Target, LCCL domain-containing protein from Agaricales (possibly one domain of it): MAAPSDFTTLNLSGNWVMNKSLSDSTEEILTLQGMGWLKRKAISIGTITVNLKHYKDDGGVEHIDIEQFITGGIPASNEMRTLDWTPRESDDKTFGQVIGKTRRAKAEELDVEFLKNGWTPDTLEQGLVHSYVESNTPKSGTSWIASQTWGFETINGERRYARHLKFTGPKGEDIEARLVYDYLGPLDV
Starting design, an 85-residue minibinder: NKELDKKKDKAFKKFKKIALKFLRKMIKKGKTKLSEEQFDKQFEKLAKELKKNGVSIDIFDNDEELVKAIVKEFYLKLIEEKKKQ

This is the structural model for those sequences.
């Protein structure tokens, strides 16, 4: 279930499943984002899968299209990320009204140690995917920031797709979490 | 609201115990390849059993769709466990 050796931050396309034993709990983060008890429980006990489609458009701009599924295959989110660091509003099925931006970033462009440490040499050379998402507070009534880096790291001697999350809550809560994913196979085309 | 969460956790433990017992009986009867409609009918029977034992869906924010998805996850995991035996 480790990532194949030819997967890098330049090619994330595939079907992935969260490895809960290697991942930190997100319970407090989800609570602070306003998620209800039952959905948090479903996420805690259920299988979380992610389909990623990573490509460049005709202008050479990177895109990552994301379909996330929770317990029983229920669609949780459908995100179209353009890696141009442009803020875009959306209405996320799970998190409500959000403003997100995405880029490819070298570790030295990042201020938060948790977001830039622990990565494989190839990840550091090619750059991390940096996802910055915040609540659209005037529309959502919630207040938070979720900043993530996506890359590869070696965990217990195996190459793993990982996301490092720095979460800032409504009262200044500061939570760091590592989320680890296993490769399931190519996208169904 | 830790006190409300404790009540929900207690109710969920009871829900899980009843659901797993029901699903194990279902699997023993060979009901391991159900269509969506067939699973929905089994879920309706489980919902009646839950109500009989004092477990109301309203303690789960009346989200029947998500409750059913959780039961389906239990079901699929039990089938997978049986395949490994």

Every structure and every effect on binding described here was computed, by scoring interfaces in a structure prediction model; none was measured.

The site on the target centred on a helix running from W37 to A42, followed by I45, G46 and T47, with I70, T71 and I74 close by. It was a mixed surface: W37, L38, A42, I45 and I74 offered greasy contacts, while K39, R40 and K41 added positive charge.

The starting binder met it with two helices and a loop. On helix 1, D5 packed against target W37 and formed a salt bridge with R40, K8 also lay on W37, and F12 filled the space between W37, K41 and I45. F60, in the loop, touched W37 and L38. On helix 3, L66 and I70 covered L38 and A42, A69 met I74, and F74 met I45. E73 hydrogen-bonded to T47 and to the backbone of T47 and G72, and K77 hydrogen-bonded to the backbone of I45. This design was the first incumbent.

### Mutant 1: D9, F74 and K77

The substitutions were D9->S, F74->Y and K77->Y. The mutant ranked far lower, and the incumbent stayed. In the incumbent, D9 sat at the edge of target W37 and K41, F74 packed against I45, and K77 hydrogen-bonded to the backbone of I45. The model could not place the mutant reliably, so no new contacts can be described. One plausible factor was the added hydroxyl of Y74 beside greasy I45, but the three changes were not separated.

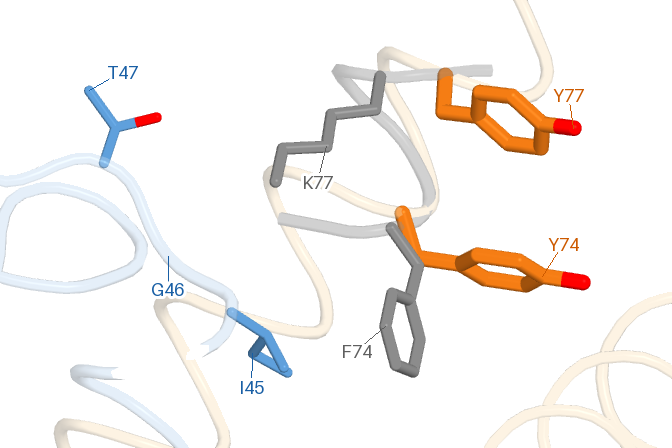
Close-up of K77->Y and F74->Y near target I45, G46 and T47, with the old side chains gray, the new ones orange, the target's residues blue, and the mutant laid onto the earlier design's pose. These views use one predicted model apiece and draw its polar contacts as dashes; the text follows the consensus of the predictions, so the two can differ.

### Mutant 2: F12, D61, I70 and F74

This mutant combined F12->I, D61->H, I70->V and F74->L. Its modelled interaction was much weaker, and the incumbent was kept. F12 had packed against target W37, K41 and I45, I70 against L38 and A42, and F74 against I45, while D61 only skirted L38. Again the prediction gave no trustworthy placement. Three of the four changes trimmed greasy side chains, two of them aromatic, so lost bulk probably contributed, though no single change can be blamed.

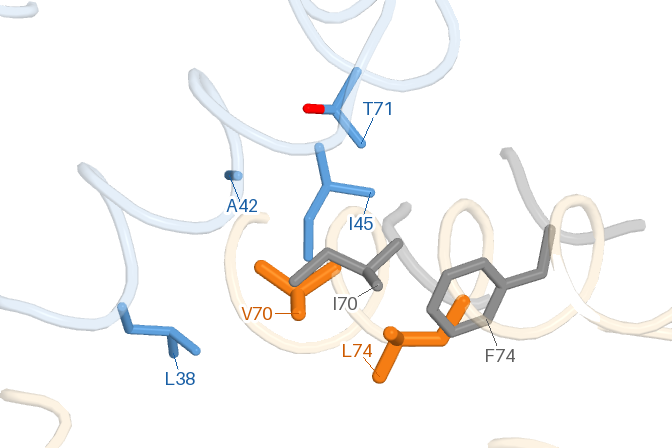
Close-up of I70->V and F74->L near target L38, A42, I45 and T71.

### Mutant 3: D5, N62 and L66

Here D5->E, N62->P and L66->Y were made together. The modelled interface improved, and this mutant became the incumbent. E5 kept both the packing on target W37 and the salt bridge with R40. P62, like N62, had no steady contact with the target. Y66 held the contacts of L66 with L38, K39 and A42 and added I70. Elsewhere, E65 gained contact with I74 and a salt bridge with K93, and V67 reached L38, while A69 lost I74 and I70 lost L38. The broader reach of Y66 may have helped, but the credit remains shared.

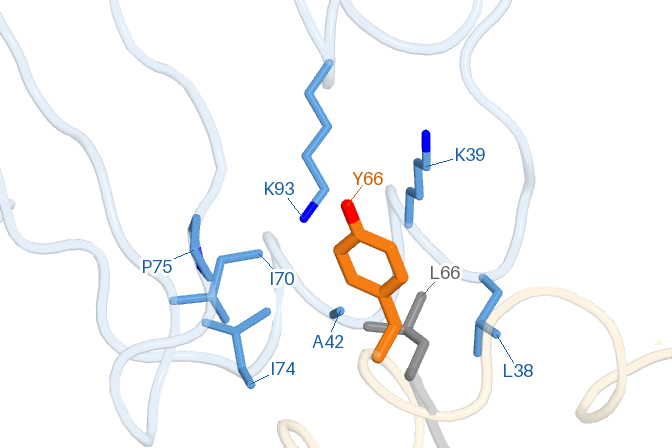
Close-up of L66->Y near target L38, K39, A42, I70, I74, P75 and K93.

### Mutant 4: E5

A single substitution, E5->W, was tested. It was expected to reduce affinity, and the incumbent held. E5 had packed on target W37 and paired with R40; W5 still packed on W37 but had no charge to offer R40. The salt bridge between D9 and K41 also disappeared. Because only this residue changed, the result suggests that aromatic contact with W37 did not make up for the lost acid.

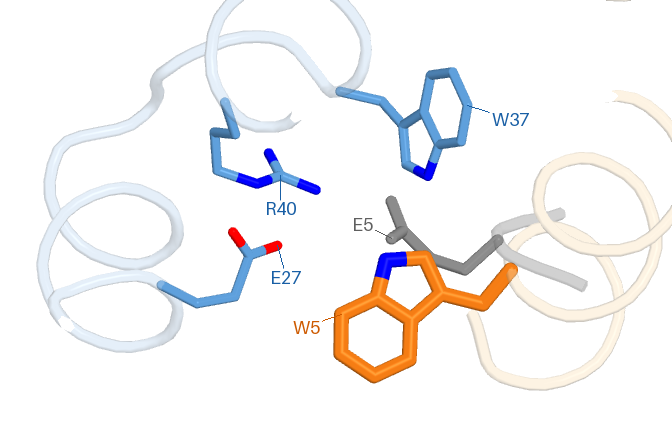
Close-up of E5->W near target E27, W37 and R40.

### Mutant 5: E5, E65, Y66 and A69

The substitutions were E5->Q, E65->Q, Y66->T and A69->Y. The modelled interface deteriorated badly, leaving the incumbent in place. Q5 hydrogen-bonded to target W37 but lost the salt bridge with R40. Q65 lost its steady contacts with I74 and K93. T66 kept L38 and K39 but gave up A42 and I70, whereas Y69 packed on I74, which A69 had only grazed. I70 regained L38, but D9 lost its bonds to W37 and K41, and F12 lost I45. The contact at Y69 evidently did not offset the other losses, which probably included charge at 5 and size at 66.

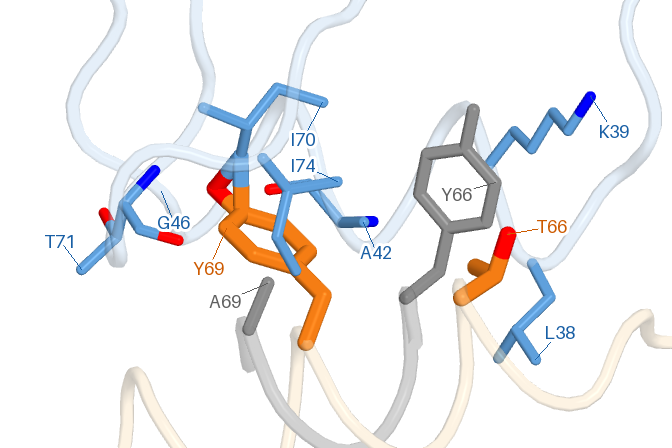
Close-up of Y66->T and A69->Y near target L38, K39, A42, G46, I70, T71 and I74.

### Mutant 6: V67

V67->L was made alone. The mutant ranked higher and became the incumbent. Both V67 and L67 packed against target L38, while the salt bridge between D9 and K41 was lost. The larger greasy side chain probably suited L38 better, and its benefit in the model outweighed the missing salt bridge.

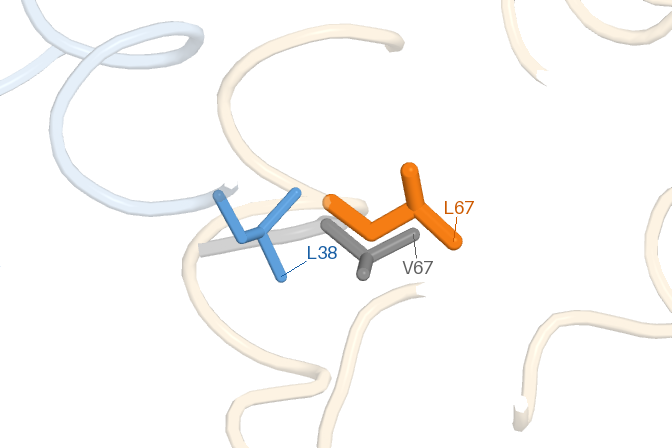
Close-up of V67->L near target L38.

### Mutant 7: E5, K8, D63 and Y66

This mutant carried E5->D, K8->Y, D63->N and Y66->L. Its rank was essentially unchanged, so the incumbent remained. D5 kept the salt bridge with target R40 and packed on W37, and Y8 lay on W37 as K8 had. N63 lost the slight contact D63 had made with L38. L66 kept L38, K39 and A42 but not I70. Small gains and losses may have cancelled; the contacts do not show which mattered.

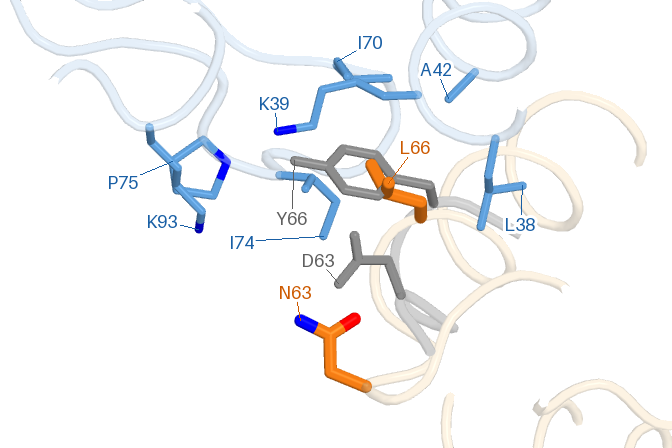
Close-up of Y66->L and D63->N near target L38, K39, A42, I70, I74, P75 and K93.

### Mutant 8: N1, K8, I18 and K77

N1->S, K8->Q, I18->V and K77->R were introduced together. The modelled interaction got stronger, and the mutant was carried forward as the incumbent. Neither residue 1 nor residue 18 had steady target contact before or after. Q8 packed on target W37 as K8 had. R77 hydrogen-bonded to the backbone of I45, which K77 in the incumbent had only brushed. That new bond is a reasonable explanation, though the set was not taken apart.

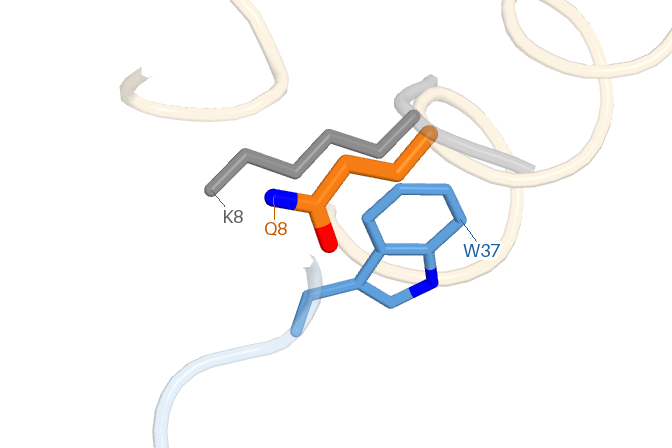
Close-up of K8->Q near target W37.

### Mutant 9: E5, Q8 and R77

The changes were E5->D, Q8->Y and R77->K. The mutant ranked lower, and the incumbent stood. D5 preserved both the packing on target W37 and the salt bridge with R40, and Y8 still lay on W37. K77, however, lost the hydrogen bond to the backbone of I45. That was the clearest loss among the contacts, so it may have contributed, but the other two changes cannot be excluded.

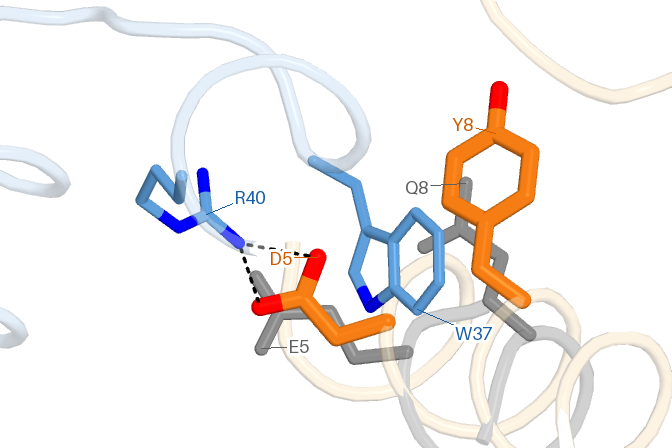
Close-up of E5->D and Q8->Y near target W37 and R40.

### Mutant 10: E5, F12, D63 and A69

E5->Y, F12->N, D63->L and A69->S were combined. Predicted affinity fell sharply, and the incumbent was retained. E5 had served target W37 and R40, and F12 had packed on W37, K41 and I45; D63 and A69 made only marginal contacts. No dependable arrangement emerged for the mutant. Putting polar N12 among greasy neighbours and removing the acid at 5 both looked unfavourable, but their shares are unknown.

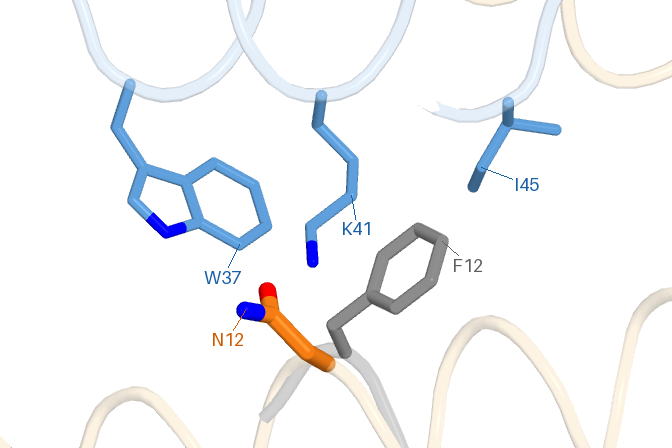
Close-up of F12->N near target W37, K41 and I45, with the mutant laid onto the earlier design's pose.

### Mutant 11: D61, D63, E65 and E80

The substitutions were D61->G, D63->G, E65->Q and E80->A. The modelled interface improved, and this mutant became the incumbent. G61 and G63 stayed at the margin of target L38, as the aspartates had. Q65 kept I74 but lost the salt bridge with K93, while Y66 gained contact with I74. Residue 80 had no steady contact either way. Removing acidic side chains near greasy L38 may have helped, but the contacts do not settle the matter.

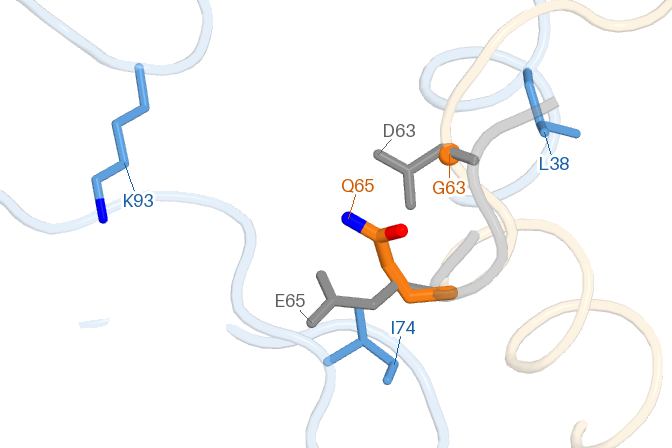
Close-up of E65->Q and D63->G near target L38, I74 and K93.

### Mutant 12: P62

Only P62->A was made. Its rank barely moved, and the incumbent was kept. Both residues lay at the fringe of target L38. A salt bridge between D9 and K41 returned without any clear benefit. With so little contact at 62, a small effect was unsurprising.

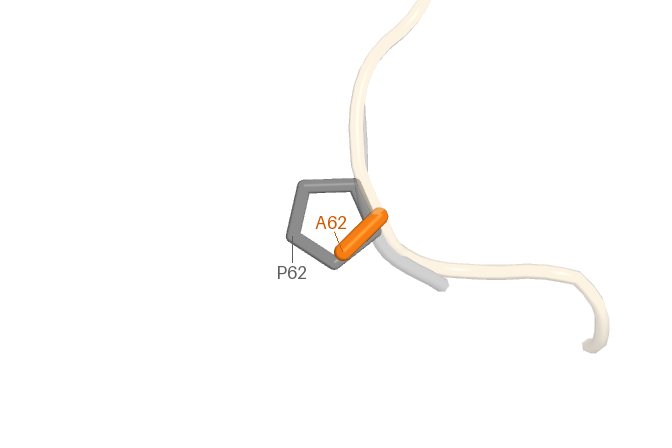
Close-up of P62->A, with no target residue close enough to be drawn.

### Mutant 13: E5, Q8, Y66 and E73

This mutant combined E5->D, Q8->D, Y66->K and E73->K. It ranked far lower, so the incumbent remained. Y66 had packed on target L38, K39, I70 and I74. E73 had packed on I45, G46 and T71 and hydrogen-bonded to T47, its backbone and T71. The model gave no reliable placement afterwards. Bringing K66 close to K39 probably added repulsion, although the loss of E73 could have mattered as much.

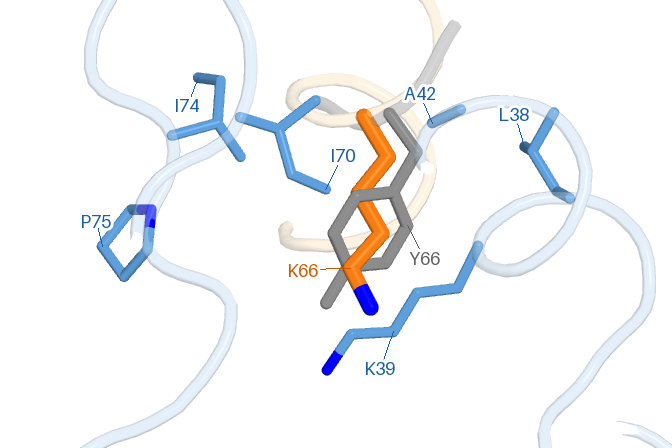
Close-up of Y66->K near target L38, K39, A42, I70, I74 and P75, with the mutant laid onto the earlier design's pose.

### Mutant 14: F12, G63, Y66 and L67

F12->W, G63->F, Y66->M and L67->E were made together. The modelled interaction became much weaker, and the incumbent held. W12 packed on target W37, L38 and K41 but lost I45. F63 gained K39, and M66 exchanged L38 and I74 for A42 and A76 while keeping K39 and I70. E67 still touched L38, but E5 lost both W37 and R40. An acid against greasy L38 was a likely liability, alongside the loss of E5's contacts.

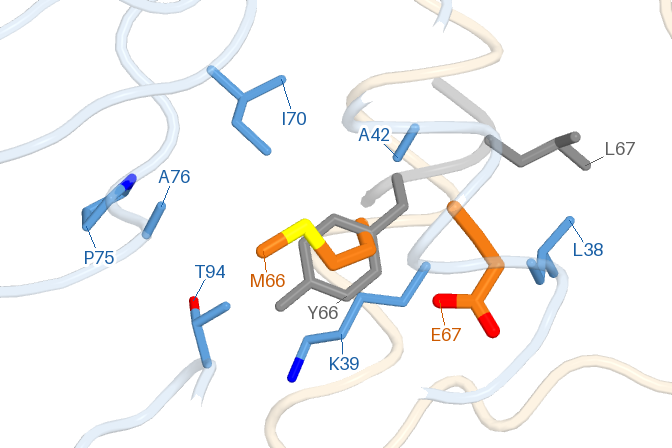
Close-up of Y66->M and L67->E near target L38, K39, A42, I70, P75, A76 and T94.

### Mutant 15: I79

I79->V was tested alone. The predicted interaction was practically unaltered, and the incumbent was not replaced. Neither side chain had steady contact with the target, which fits the flat result.

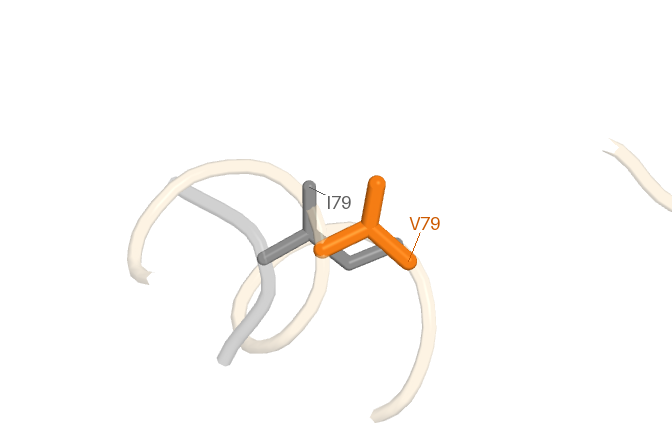
Close-up of I79->V, with no target residue close enough to be drawn.

### The final design

The best design overall was mutant 11, which ranked far above the starting design and had a confidently predicted interface.

Final design: SKELEKKQDKAFKKFKKVALKFLRKMIKKGKTKLSEEQFDKQFEKLAKELKKNGVSIDIFGPGEQYLKAIVKEFYLRLIAEKKKQ

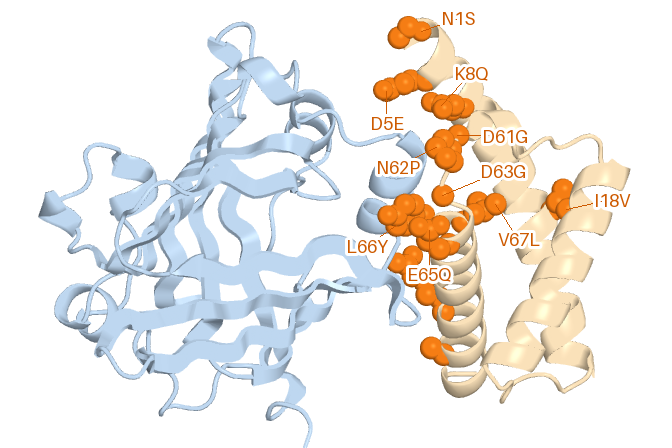
The whole final complex, with the target pale blue, the binder pale orange, and the side chains that differ from the start shown as orange spheres.

### What this target wanted from a binder

The predictions favored an acid at 5, facing target W37 and R40. W5 alone weakened the modelled interaction, and Q5 and Y5 appeared only in much weaker mutants. Glutamate was the safe choice; aspartate kept the same contacts, but its own effect was never isolated.

F12 was best left alone, since I, N and W all came in mutants that fell sharply, though always with other changes. The same caution applied to I70 and F74, which faced the greasy patch around L38, A42 and I45.

Position 67 gave the clearest positive lesson: leucine against L38 outranked valine. Position 66 favored a sizeable, uncharged side chain. Tyrosine served well and leucine appeared in a mutant of equal rank, whereas T, K and M accompanied large losses.

Near the end of helix 3, E73 was worth keeping for its bonds around T47, and R77 for its link to the backbone of I45, though neither was tested alone. Position 8 tolerated K, Q or Y against W37. The D9 salt bridge with K41 came and went without tracking rank, so it was a poor guide by itself.

The main things to avoid were lost acid at 5, added positive charge near K39, and acid against L38. Changes at 62 and 79 offered little.